# An antibody Fv against a thioredoxin family protein

## Sequences and binding site

Target, a thioredoxin family protein from Pseudomonadota (possibly a single domain of it): MPTNPLQLTVYLRRYCHLCHDLLAKLQPYQQQFGLQISEIDIDTDPLLEERYGTLIPVLTDANGEEICHYFLDEAVFTAYLAKIR

Starting Fv: VH: EVQLLESGGGLVQPGGSLRLSCAASGFDIKTVRMSWVRQAPGKGLEWVSSIRGRSGSTYYADSVKGRFTISRDNSKNTLYLQMNSLRAEDTAVYYCARLTYDEEENGQPSYVWGQGTTVTVSS VL: QAVLTQPASLSASPGASASLTCTLRSGFSVGDYFIYWYQQKPGSPPQYLLRYYSDFDKQQGSGVPSRFSGSKDASANAGILLISGLQSEDEADYYCMIYHSLVGVFGGGTKLTVL

The predicted pose of the binder on its target:
């Protein structure tokens, strides 16, 4: 099945200032492009916590590939958005 | 081949102590999360404790916190559960378990369990 | 304190489907958790089946048939294990589990009888 390129995931943790900042920066793009963003707390899944625990917040595309981590890299992200339009 | 072999179970009086071992083979225990899960006779599963892979951070169920200690000896590839101040309600089969990604299955989760070792706390 | 509740038993016919529920205590939202499912046959250790967060974030255990699937019922605050095309070998105890802040919590288990 083709993946939905508008489906993105943010891996995050509770009480994480960088996570809140990244989500806030995503909000205008989410509204403008109709993005479907899953927010997953890595402390609910030990496998994700082992994988992403030192990298959060992590933004991934529909295929699970990293777009950026720690901060929203707007140059990388807008390039991604341009490719899926 | 991944294998986990528990040992160290037995009969112990309330207030006593016992140390369980879980010998691992086929993988390096310091790289993955390891857990102890127990099952009292005729009852369901209860998660007891875990130790994170490289960091070694530990987590405990409220029912055992302060009495049980999870640890590992990476040179022997062995996981331990030190159980102190044992109570009758600690009577159970204790399983050691590994949760990691299966590289041969495109990174799908893989959970391996040992056969269990029995602890009986009785006067 | 997260608590998972499962019915003690369930019966279903060969070839039918069974829907096993795992209800999370109020104050916690099932939508926030991966729901892990395990199968245990008499005299054997448990075996991991799958974990389910959403249709986009779910993983089947190695070697687990596709007739086992996970879902959630948000109105019931429950995780669901669906077993379709029931076979006699599916008769077992089934446990759900979550991690909350990396601390594990099991449900009480459901005994599935195939008859």

The site centres on a largely helical stretch of the target, I42 to E50, where acidic D43, D45, E49 and E50 lie among nonpolar P46, L47 and L48. Neighbouring strands contribute Q7, Y11, E39 and I40. All structures and binding outcomes described here are computational predictions, and none comes from an assay.

Binder residues carry the prefix H: or L: for the heavy or light chain, and unprefixed residues belong to the target. Numbering is sequential along each chain and follows no antibody scheme. Each design is built on and compared with the current lead, initially the starting Fv.

## CDR-H3 and the light-chain aromatics

The first design is H:Y101T + L:Y53H. H:Y101 lies against target L47 and hydrogen-bonds to its backbone, while L:Y53 rests on I40 and hydrogen-bonds to the backbone of E39. Predicted affinity increases, and this design becomes the current lead. L:H53 keeps the I40 contact, H:T101 only grazes L47, and both hydrogen bonds disappear. H:T100 now meets L47, while H:L99 and H:P109 lose their packing. These contacts do not readily explain the gain, and neither mutation can be credited alone.

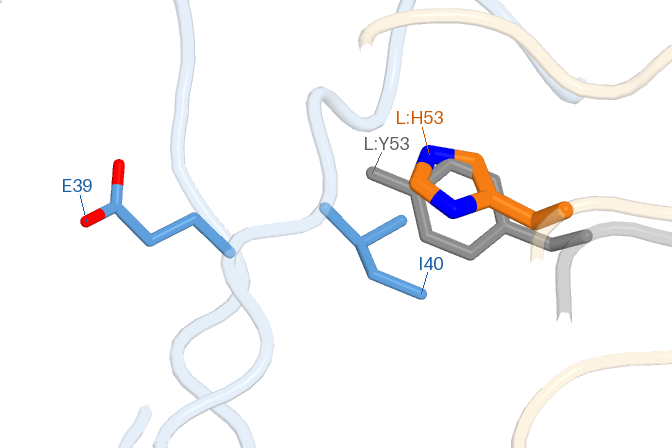
L:Y53H beside target E39 and I40, with the old side chain in gray, the new one in orange and target residues in blue. The close-ups each come from a single predicted structure, whose polar contacts are dashed; only those that persist from model to model count as bonds in the text.

L:F34I + L:F56P replaces two phenylalanines: L:F34 in CDR-L1 covers target I40, D45 and L48, and L:F56 in CDR-L2 touches Q7. Predicted affinity decreases sharply. No reliable binding mode emerges, so the new contacts are unknown. Lost aromatic packing, a loop distorted by proline, or both could be responsible.

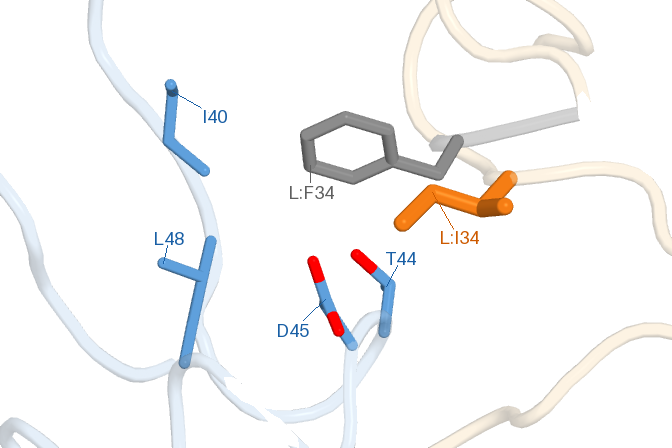
L:F34I with target I40, T44, D45 and L48.

H:T100S removes a methyl group from a CDR-H3 residue that sits against target L47. Predicted affinity is essentially unchanged, and the current lead keeps threonine. Serine hardly reaches L47, which suggests that this particular contact contributes little.

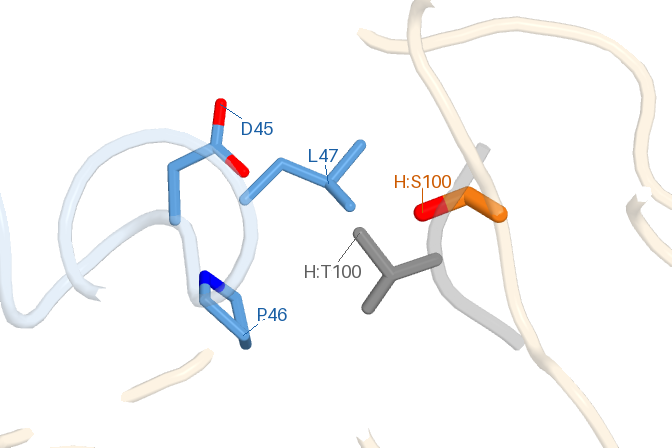
H:T100S near target D45, P46 and L47.

In H:D102E + L:Y99M, the original aspartate contacts target L47, and the CDR-L3 tyrosine lies over T44 and P46. The result is a large decrease in predicted affinity. Both new residues keep those partners, although H:T100 loses L47. Flexible methionine may be a poor substitute for a flat ring, but this design cannot separate that effect from the longer acid's.

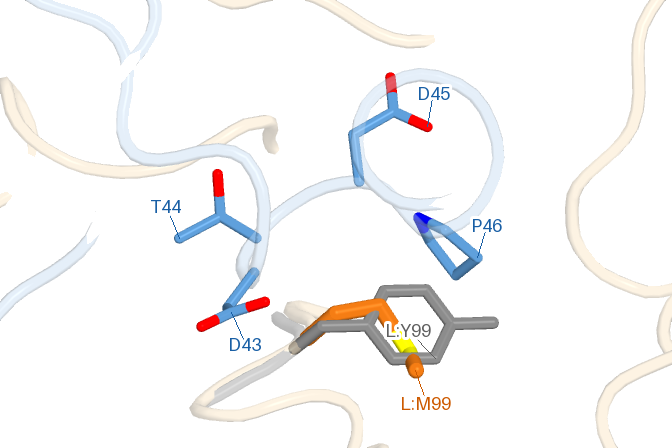
L:Y99M with target D43, T44, D45 and P46.

## CDR-L3 around target D43

L:S101H puts an imidazole in place of a serine that, in the current lead, only brushes target D43. Predicted affinity stays about level, and the mutation is not kept. Histidine makes glancing contact with R14 and D43, apparently too little for its extra size to matter.

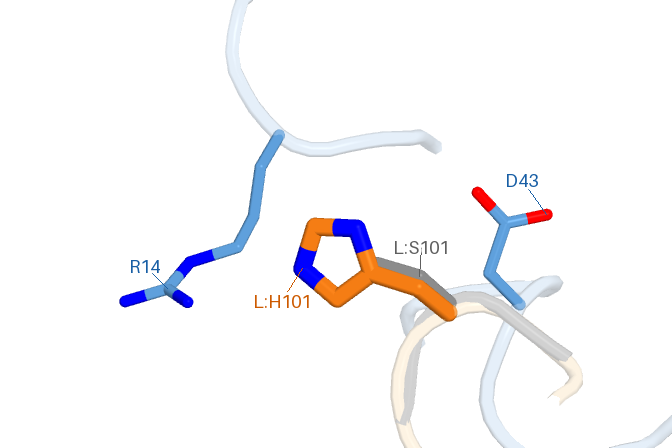
L:S101H near target R14 and D43.

L:L102F alters the adjacent leucine, which forms a backbone-to-backbone hydrogen bond with target D43 and fits against D43, P46 and E49. Predicted affinity decreases steeply. The Fv can no longer be placed on the target with confidence. One plausible reason is that the larger, rigid ring does not fit the leucine's space and disturbs the backbone pairing.

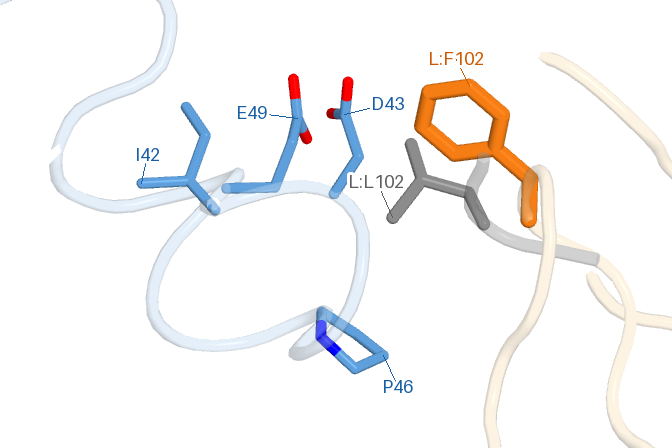
L:L102F with target I42, D43, P46 and E49.

## CDR-L2 at target I40

L:H53G removes the histidine side chain introduced earlier, which rests on target I40. Predicted affinity decreases, so histidine stays. Glycine has no lasting target contact, and L:D57 trades its packing on I40 for a hydrogen bond to Y11. L:R51 gains packing against D45 and L47, evidently without making up the difference. A side chain at this position may help cover I40 or limit the loop's flexibility.

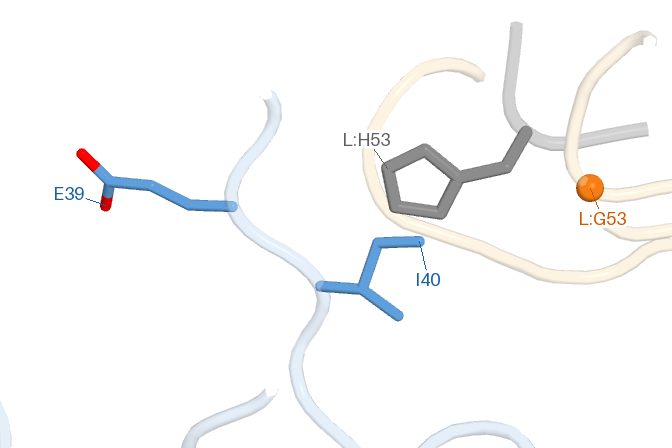
L:H53G beside target E39 and I40.

## Arginines facing the acidic stretch

H:R54N replaces a CDR-H2 arginine that makes only marginal contact with target E50. Predicted affinity increases, and the current lead now carries H:Y101T + L:Y53H + H:R54N. The asparagine has no persistent contact with the target, and H:T100 no longer lies against L47. The contacts leave the gain unexplained, though a shorter, neutral residue may suit the loop better than an arginine without a firm partner.

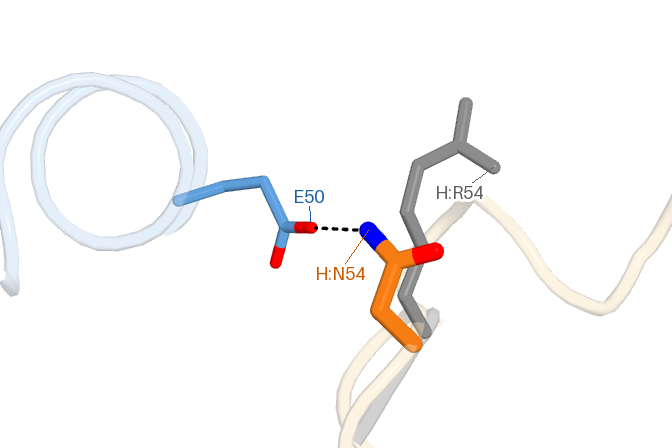
H:R54N near target E50.

H:R52D + L:R51L changes two more arginines. H:R52 lies along target E49 and E50 and forms a salt bridge with E49, while the framework residue L:R51 forms one with D45. A large decrease in predicted affinity follows, with no dependable model of the complex. Both positive charges are gone, and the new aspartate would probably repel the glutamates, but each mutation's share of the loss is unknown.

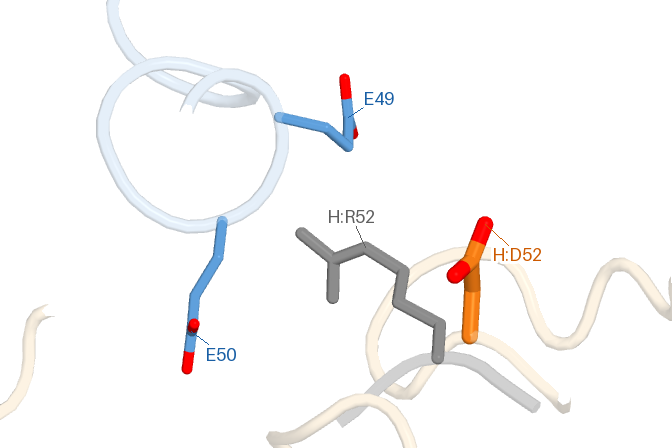
H:R52D with target E49 and E50.

H:R52F changes only the arginine paired with target E49, this time to an uncharged ring. Predicted affinity decreases. Phenylalanine settles against P46 and E49 but cannot form the salt bridge. Together with the preceding design, this suggests that the position favors positive charge and that nonpolar contact does not fully replace it.

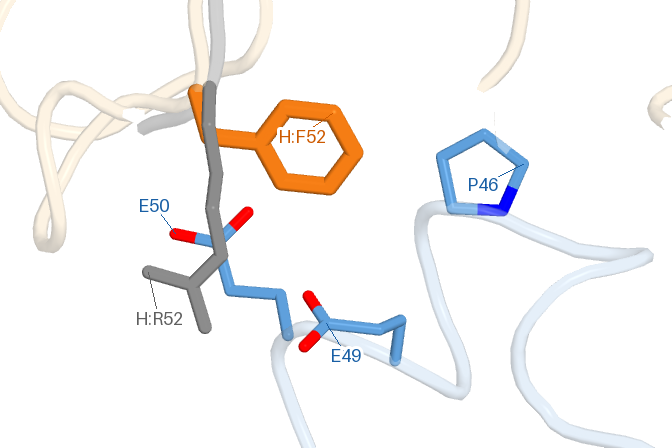
H:R52F with target P46, E49 and E50.

## Light-chain loops across the helix and strands

L:Y99I substitutes a branched aliphatic residue for the tyrosine over target T44 and P46. Predicted affinity decreases greatly. Isoleucine still touches both, but L:L102 loses its contact with P46, and a new salt bridge between H:D102 and target R51 does not compensate. The tyrosine may both cover this surface and help position the nearby leucine.

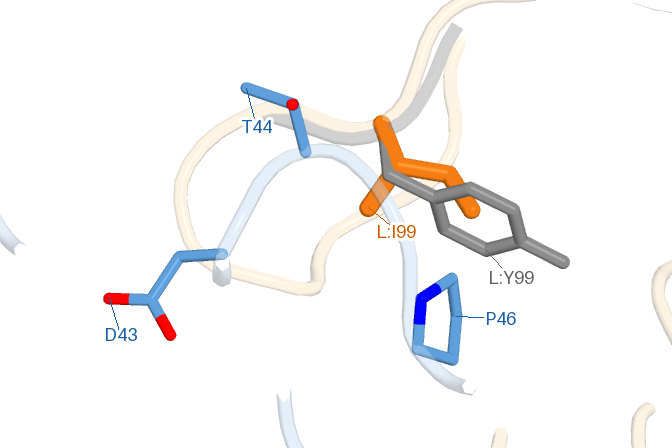
L:Y99I with target D43, T44 and P46.

L:F34R + L:D57N alters two residues that share target I40, with the phenylalanine also reaching D45 and L48. The pair produces a steep decrease in predicted affinity, and the binding mode becomes uncertain. Although D45 offers an opposite charge, arginine may be poorly accommodated beside nonpolar I40 and L48. A contribution from L:D57N cannot be excluded.

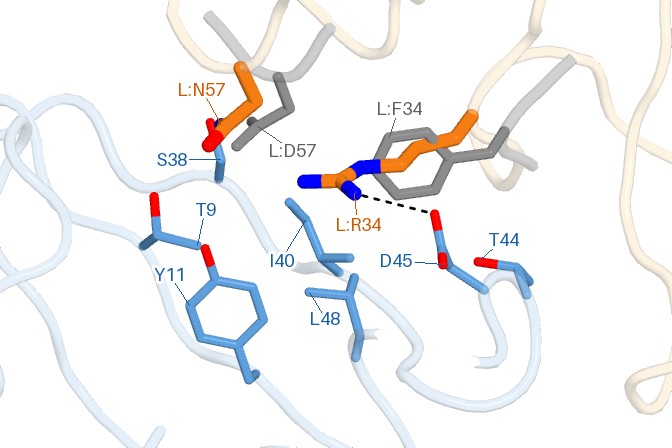
L:F34R + L:D57N with target residues including Y11, I40, D45 and L48.

L:D55T changes a CDR-L2 aspartate that just skims target M1. There is no appreciable change in predicted affinity, and the current lead stands. Threonine finds no stable partner on the target, consistent with a peripheral position.

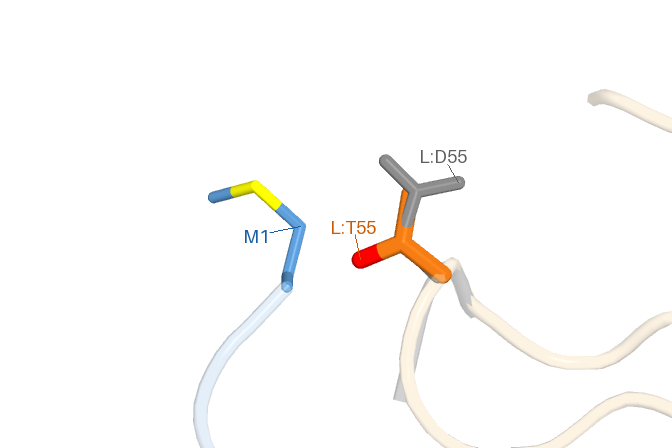
L:D55T near target M1.

L:F34V + L:D57F returns to the phenylalanine on target I40, D45 and L48 and the aspartate on I40. Predicted affinity holds roughly steady, and the pair is not carried forward. Valine only grazes T44 and D45, but L:F57 now covers I40 and L48. L:H53 also regains contact with I40, and H:T100 with L47. The new ring plausibly takes over from the old one, although neither mutation is tested alone.

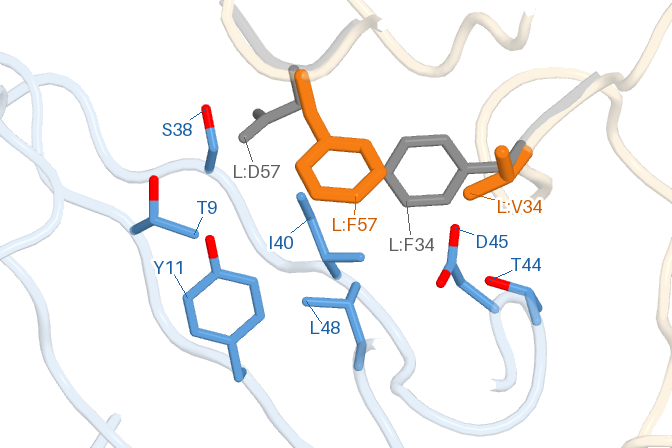
L:F34V + L:D57F with target residues including I40, T44, D45 and L48.

L:S101N replaces a serine whose backbone, in the current lead, hydrogen-bonds to that of target D43. Predicted affinity is about the same, so serine remains. Asparagine preserves the bond, as is reasonable for an interaction that uses no side-chain atoms.

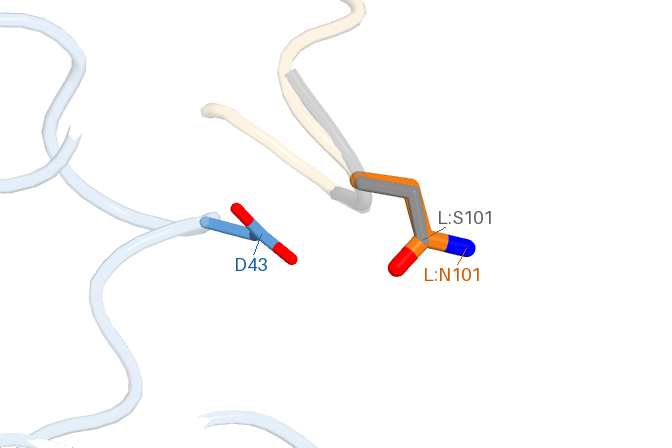
L:S101N beside target D43.

L:Y99L places leucine where tyrosine meets target T44 and P46. Predicted affinity decreases by a wide margin. Leucine retains both partners, but L:S101 loses its backbone bond to D43 and L:L102 loses P46. As with isoleucine, an aliphatic side chain seems unable to support CDR-L3 in the way tyrosine does.

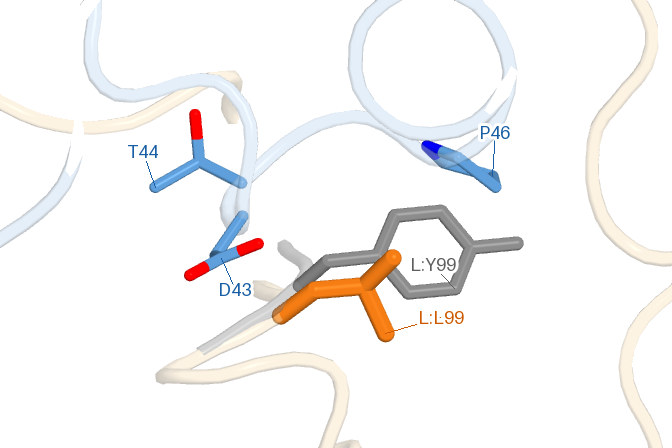
L:Y99L with target D43, T44 and P46.

## The whole interface

The best design overall is H:Y101T + L:Y53H + H:R54N. Its predicted affinity is much higher than that of the starting Fv, and its interface is modelled with confidence.

Final Fv: VH: EVQLLESGGGLVQPGGSLRLSCAASGFDIKTVRMSWVRQAPGKGLEWVSSIRGNSGSTYYADSVKGRFTISRDNSKNTLYLQMNSLRAEDTAVYYCARLTTDEEENGQPSYVWGQGTTVTVSS VL: QAVLTQPASLSASPGASASLTCTLRSGFSVGDYFIYWYQQKPGSPPQYLLRYHSDFDKQQGSGVPSRFSGSKDASANAGILLISGLQSEDEADYYCMIYHSLVGVFGGGTKLTVL

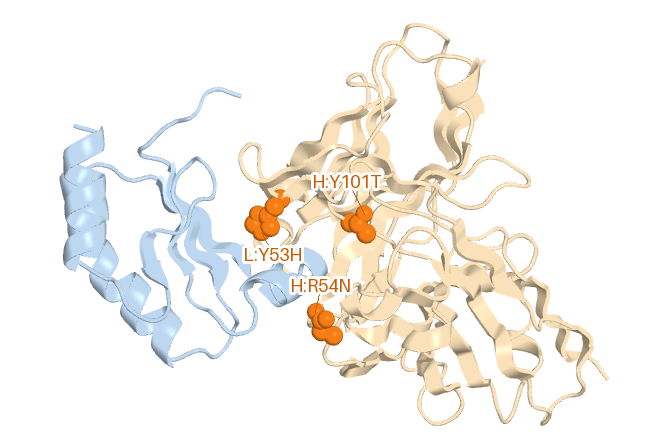
The final complex, with the target in pale blue, the binder in pale orange and side chains that differ from the start as orange spheres.

None of the three mutated residues is among the main contacts of the final model. The interface rests on residues present from the start, including H:R33 on target P46, L:Y33 on T44 and L:Y36 hydrogen-bonded to D45, none of which is varied here.

Over target D43 to P46, the predictions favor tyrosine at L:99 and leucine at L:102, with the CDR-L3 backbone bonded to D43. They favor arginine at H:52 to pair with E49. L:R51 similarly pairs with D45, though it is never changed alone. Target I40 and L48 appear to need aromatic cover, supplied by L:F34 or, about equally well, by L:F57 alongside L:V34.

Around this core, the predictions favor asparagine over arginine at H:54, and H:T101 together with L:H53 over the original tyrosines. They are indifferent to the substitutions tried at H:100, L:55 and L:101. They argue against aliphatic residues at L:99, phenylalanine at L:102, glycine at L:53, removal of the salt-bridging arginines, and loss of the ring at L:34 without another nearby to replace it.